Researcher: The target is the UPF0225 protein BJP39_16495, or possibly one domain of it: MRADGPCPCGLPTAYAACCGRFHAGTEAAPTPELLMRSRYSAFVVRDEPYLLRTWAAATRPDGVDFDPELHWTGLEILAASDGTLFHTTGTVMFTAHYTRAGTPGALREHSRFEKTDGRWVYVDGSFD

The starting binder is a nanobody, numbered sequentially along its chain: EVQLVESGGGLVQAGGSLRLSCVASGITVRFSFLAWYRQPPGNERDWVATIWAKIVTYADSVKGRFTVSRDNAKNTLYLQMNSLEPEDTATYYCWDKFNNIWGQGTLVTVSS

How does it sit?

Modeller: All structures and outcomes here are computed, and none has experimental support. The binder's CDR1 lies along the target loop from D65 to P68. CDR2 reaches from the target's P61 and W72 to its tail around F127, while CDR3 meets the target's Y98, R100 and L107.

Researcher: The first round changes F to G at position 31, in CDR1. What happens?

Modeller: The modelled interface deteriorates. The binder's F31 rests against the target's D65, F66, D67 and P68, and the glycine variant cannot be placed reliably. Removing the side chain probably leaves that loop unsupported.

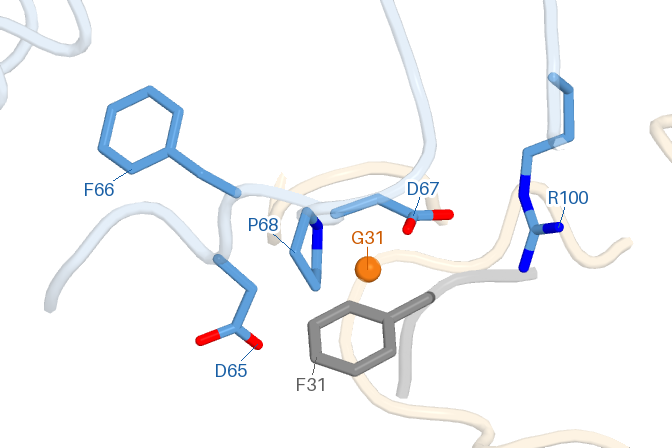
F to G at binder position 31 near the target's D65 to P68 and R100, with the old side chain gray, the new residue orange and target residues blue. The close-ups each come from a single predicted structure, whose polar contacts are dashed; the discussion ignores those that don't recur across predictions.

Researcher: What about R to K at position 30, in CDR1, with F to R at position 98, in CDR3?

Modeller: It deteriorates sharply. The binder's R30 forms a salt bridge with the target's D65, and its F98 leans on the target's Y98 and R100. The variant's placement is uncertain. A positive charge near that R100 could be unwelcome, but either mutation may be responsible.

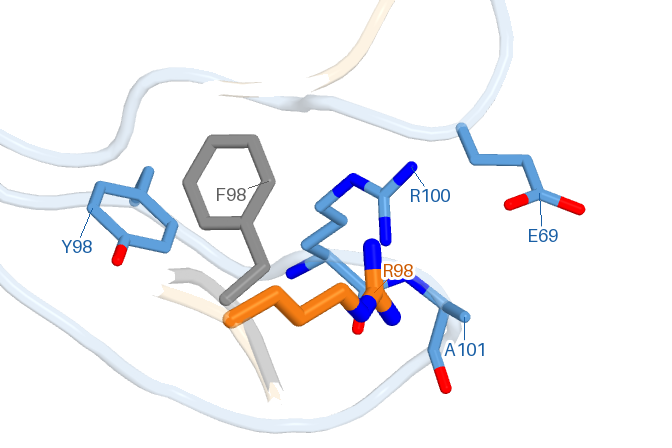
F to R at binder position 98 near the target's Y98 and R100, with the variant laid onto the earlier design's pose.

Researcher: And R to Y at position 30 alone?

Modeller: The modelled interface deteriorates greatly, and no dependable pose emerges. Tyrosine is uncharged and cannot form arginine's salt bridge with the target's D65, which suggests that pairing matters.

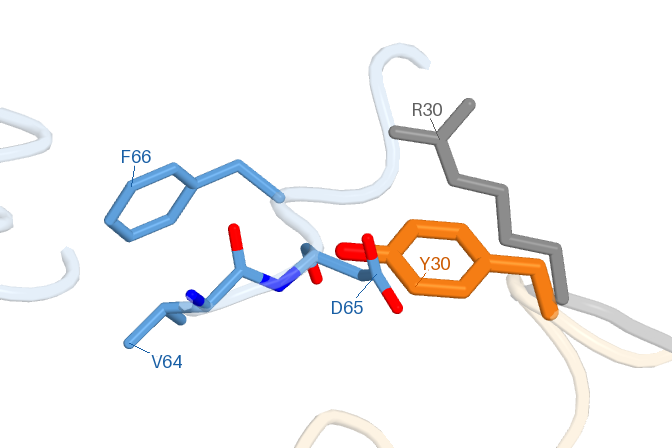
R to Y at binder position 30 near the target's V64, D65 and F66, with the variant laid onto the earlier design's pose.

Researcher: How does F to L at position 98 fare?

Modeller: There is a large deterioration, with the binder's position unresolved. Leucine is still hydrophobic, but may lack the flat face that phenylalanine offers the target's Y98 and R100.

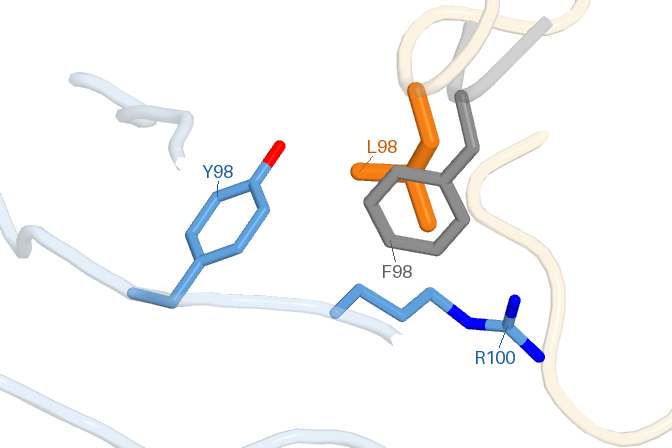
F to L at binder position 98 beside the target's Y98 and R100.

Researcher: Next is T to A at position 57, in CDR2.

Modeller: The modelled interface deteriorates. Threonine touches the target's G125 and hydrogen bonds to its backbone. Alanine has less bulk and no hydroxyl, so probably offers that strand too little, though its pose is too uncertain to tell.

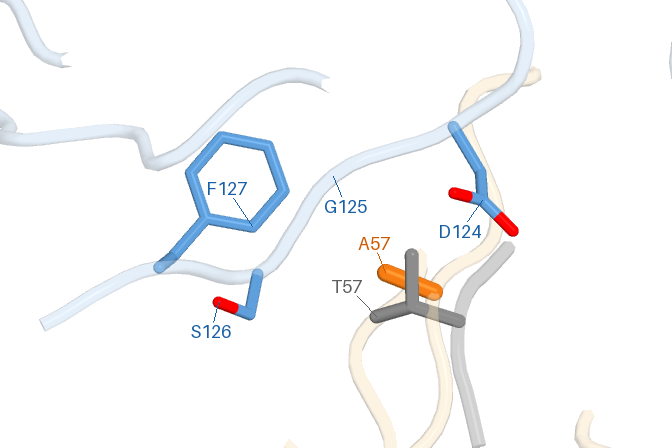
T to A at binder position 57 beside the target's D124 to F127.

Researcher: What does K to G at position 54, also in CDR2, do?

Modeller: It improves the modelled interface, and this becomes the current lead. Lysine contacts the target's P61, pairs with D62 and hydrogen bonds to the G63 backbone, whereas glycine only grazes P61 and D65. Elsewhere, the binder's A53 gains a backbone hydrogen bond to the target's D65, its W47 meets S126, and its K63 pairs with D124. The binder's W52 and I55 leave the target's F127, and I55 also leaves Y122. Glycine may let CDR2 settle differently, outweighing those losses.

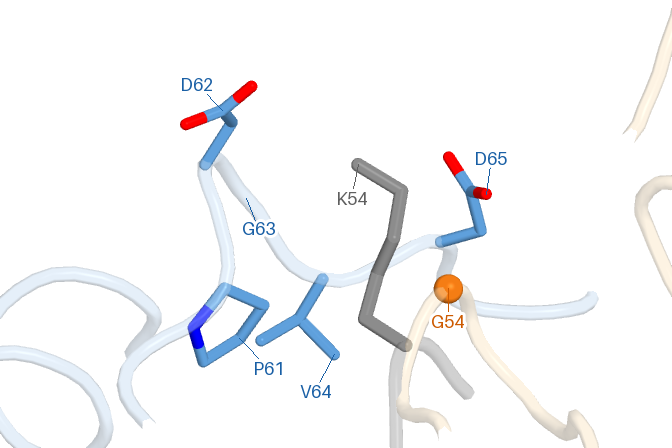
K to G at binder position 54 beside the target's P61 to D65.

Researcher: On that design, what about F to Y at position 31?

Modeller: The modelled interface is essentially unchanged, so the current lead stays. Tyrosine keeps the ring against the target's F66, D67 and P68 but loses D65. Its hydroxyl seems to add nothing.

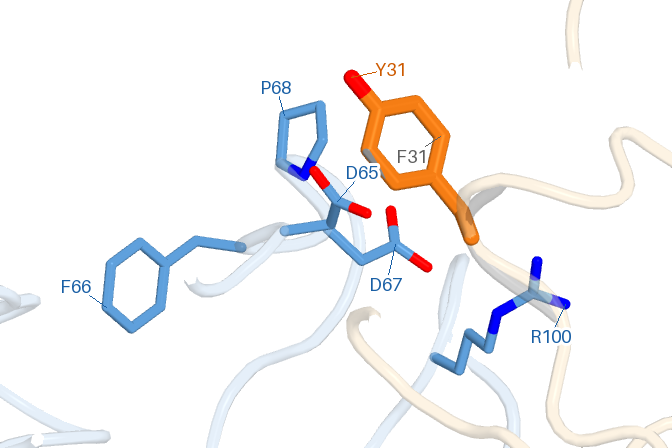
F to Y at binder position 31 near the target's D65 to P68 and R100.

Researcher: Suppose we combine R to Q at position 30 with F to M at position 31.

Modeller: A severe deterioration follows, with no trustworthy placement. CDR1 gives up both the charge that pairs with the target's D65 and the ring lying along D65 to P68. Their separate costs are unknown.

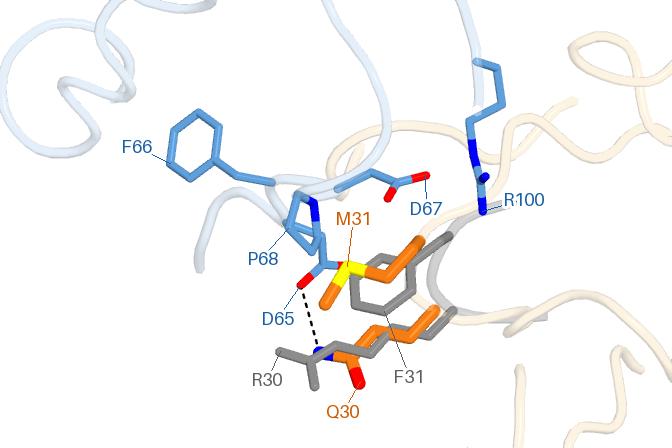
R to Q at binder position 30 and F to M at position 31 near the target's D65 to P68 and R100.

Researcher: And T to Y at position 57?

Modeller: The modelled interface improves greatly, and the tyrosine is carried forward. Threonine's hydrogen bond to the target's G125 backbone goes, but the ring lies against G125 and F127. Glycine leaves a strand's backbone exposed, so broad aromatic contact plausibly suits this spot better than a small polar group.

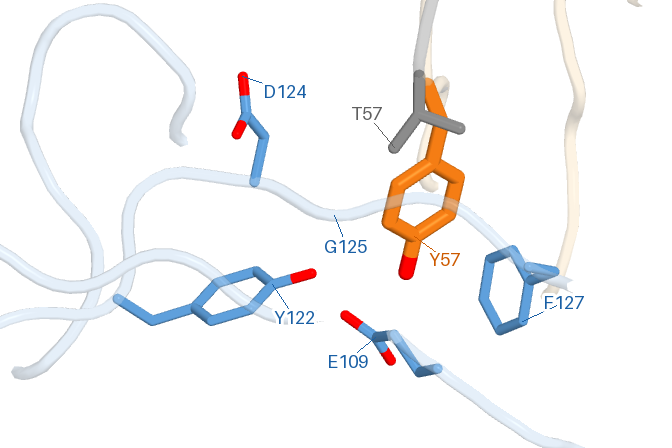
T to Y at binder position 57 near the target's Y122, D124, G125 and F127.

Researcher: What comes of G to F at position 54?

Modeller: The modelled interface deteriorates heavily. Glycine just brushes the target's P61, G63 and D65, and phenylalanine yields no reliable pose. Since glycine also beats lysine, this position probably needs smallness or backbone flexibility.

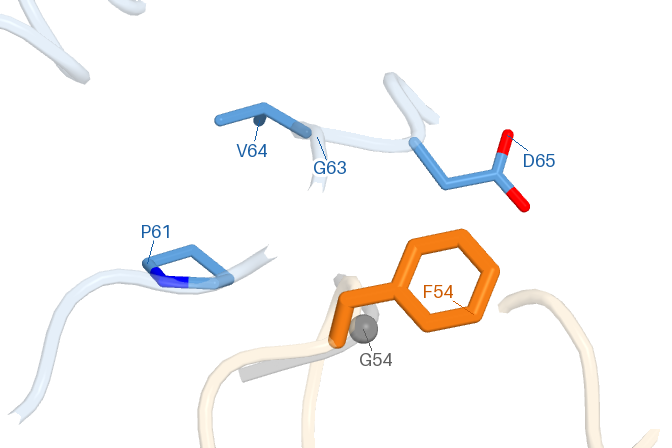
G to F at binder position 54 beside the target's P61, G63, V64 and D65.

Researcher: How about F to S at position 98?

Modeller: That brings a deterioration. Serine scarcely reaches the target's Y98 and R100, and the binder's W47 loses the target's S126. As with leucine, the missing ring is a likely cause.

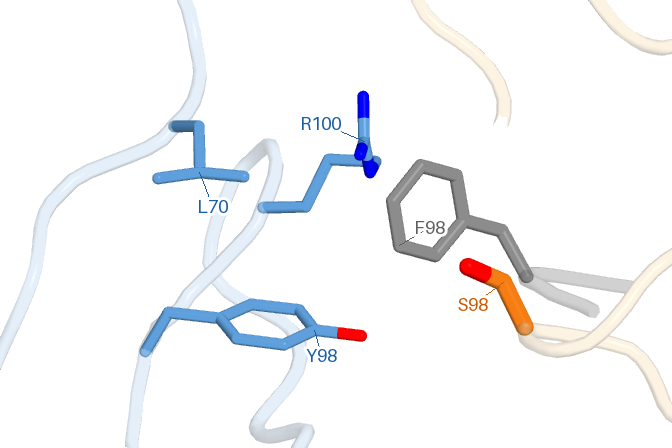
F to S at binder position 98 near the target's L70, Y98 and R100.

Researcher: And A to S at position 53, in CDR2?

Modeller: The modelled interface deteriorates. Serine keeps the backbone hydrogen bond with the target's D65 and adds a bond to that residue's backbone, but the binder's W52 loses the target's F43. The polar gain may not repay the lost aromatic contact.

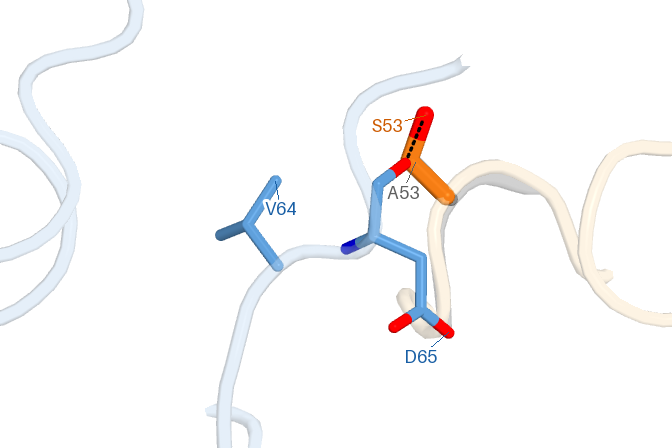
A to S at binder position 53 beside the target's V64 and D65.

Researcher: What follows from I to F at position 55, in the same loop?

Modeller: A large deterioration. Isoleucine nestles against the target's F43 and W55, while phenylalanine keeps W55 but trades F43 for P61. The binder's Y57 gains a hydrogen bond to the target's Y122 and contact with D124, yet these do not compensate. The ring may fit poorly where isoleucine sits.

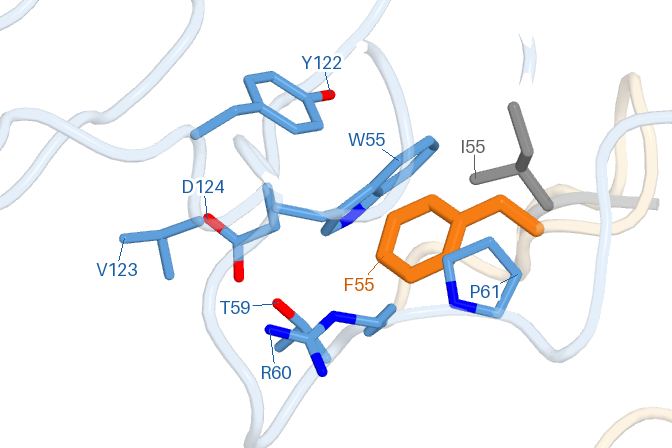
I to F at binder position 55 near the target's W55, P61, Y122 and D124.

Researcher: Now take F to R at position 31 with K to R at position 97, in CDR3.

Modeller: The modelled interface improves, and both mutations join the current lead. The binder's F31 lies along the target's F66 to P68. R31 keeps D67, forms a salt bridge with D65 and hydrogen bonds to the F66 backbone, while its own backbone bonds to the target's R100. The binder's K97 touches the target's L107, and R97 adds Y98 and a hydrogen bond to the A106 backbone.

In the framework, the binder's Y37 engages the target's D128 and its W47 reaches F127. Meanwhile the binder's W52 loses the target's L107, and its R70 loses the salt bridge with D65. Arginine's flat, charged tip can both stack and donate hydrogen bonds, which may suit both sites, but neither mutation can be credited alone.

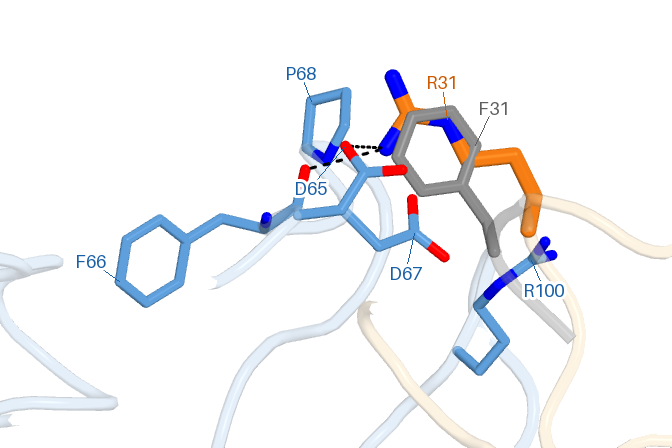
F to R at binder position 31 near the target's D65 to P68 and R100.

Researcher: What if R goes back to F at position 31, with F to I at position 98?

Modeller: The modelled interface deteriorates steeply. The binder's F31 covers the target's D65 to P68 without arginine's polar bonds. Its F98 rests on the target's L70, Y98 and R100, whereas isoleucine only skims the latter two. The binder's Y37 and W47 lose D128 and F127. Its R70 regains D65, I55 meets P61 and R97 bonds to the D128 backbone, evidently to little avail. Either mutation could drive the decline.

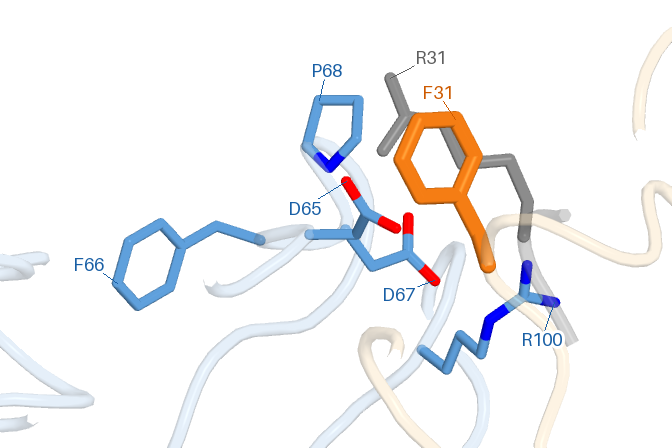
R to F at binder position 31 near the target's D65 to P68 and R100.

Researcher: And I to T at position 55?

Modeller: It deteriorates drastically, leaving the pose in doubt. Isoleucine sits among the target's F43, W55 and V64, a hydrophobic patch for which threonine is probably too small and polar.

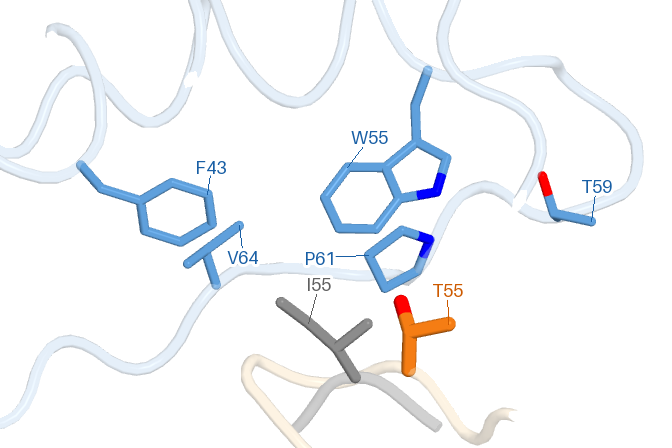
I to T at binder position 55 near the target's F43, W55 and V64.

Researcher: What about Y to S at position 57 with R to K at position 97?

Modeller: Together they cause a large deterioration. Serine keeps the target's F127 but loses G125. Lysine retains L107 and the A106 backbone bond but loses the target's Y98, and the binder's Y37 lets go of D128. Both sites lose a flat surface, and either could matter.

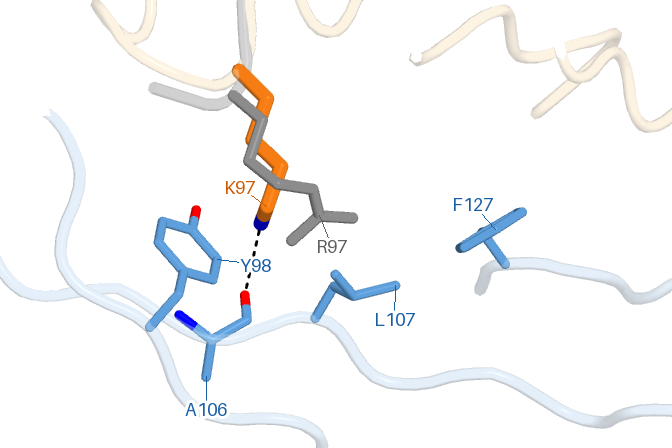
R to K at binder position 97 near the target's Y98, A106, L107 and F127.

Researcher: Which design is best overall?

Modeller: The one carrying F to R at position 31, K to G at 54, T to Y at 57 and K to R at 97. Its modelled interface is confidently predicted and greatly improved over the start.

Its sequence is: EVQLVESGGGLVQAGGSLRLSCVASGITVRRSFLAWYRQPPGNERDWVATIWAGIVYYADSVKGRFTVSRDNAKNTLYLQMNSLEPEDTATYYCWDRFNNIWGQGTLVTVSS

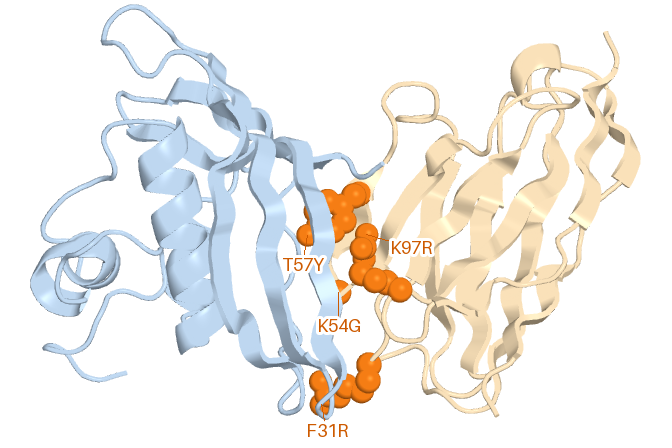
The final complex, with the target pale blue, the binder pale orange and side chains that differ from the start as orange spheres.

Researcher: So what does this target want from a binder?

Modeller: The predictions favor arginine at binder position 30, facing the target's D65, and aromatic rings at 57, over G125 and F127, and at 98, against the target's L70, Y98 and R100. In CDR2 they favor alanine at 53, glycine at 54, and isoleucine at 55 for the patch formed by the target's F43, W55 and V64. Arginines at 31 and 97 are favored as a pair, bonding to the target's acidic loop and its A106 backbone respectively. The binder's F33, W47 and W52 supply further aromatic contact, though none is varied here.

The predictions disfavor losing the charge at 30, stripping the side chain from 31, serine at 53, bulk at 54, an aromatic or polar replacement at 55, a small residue at 57 and losing the ring at 98.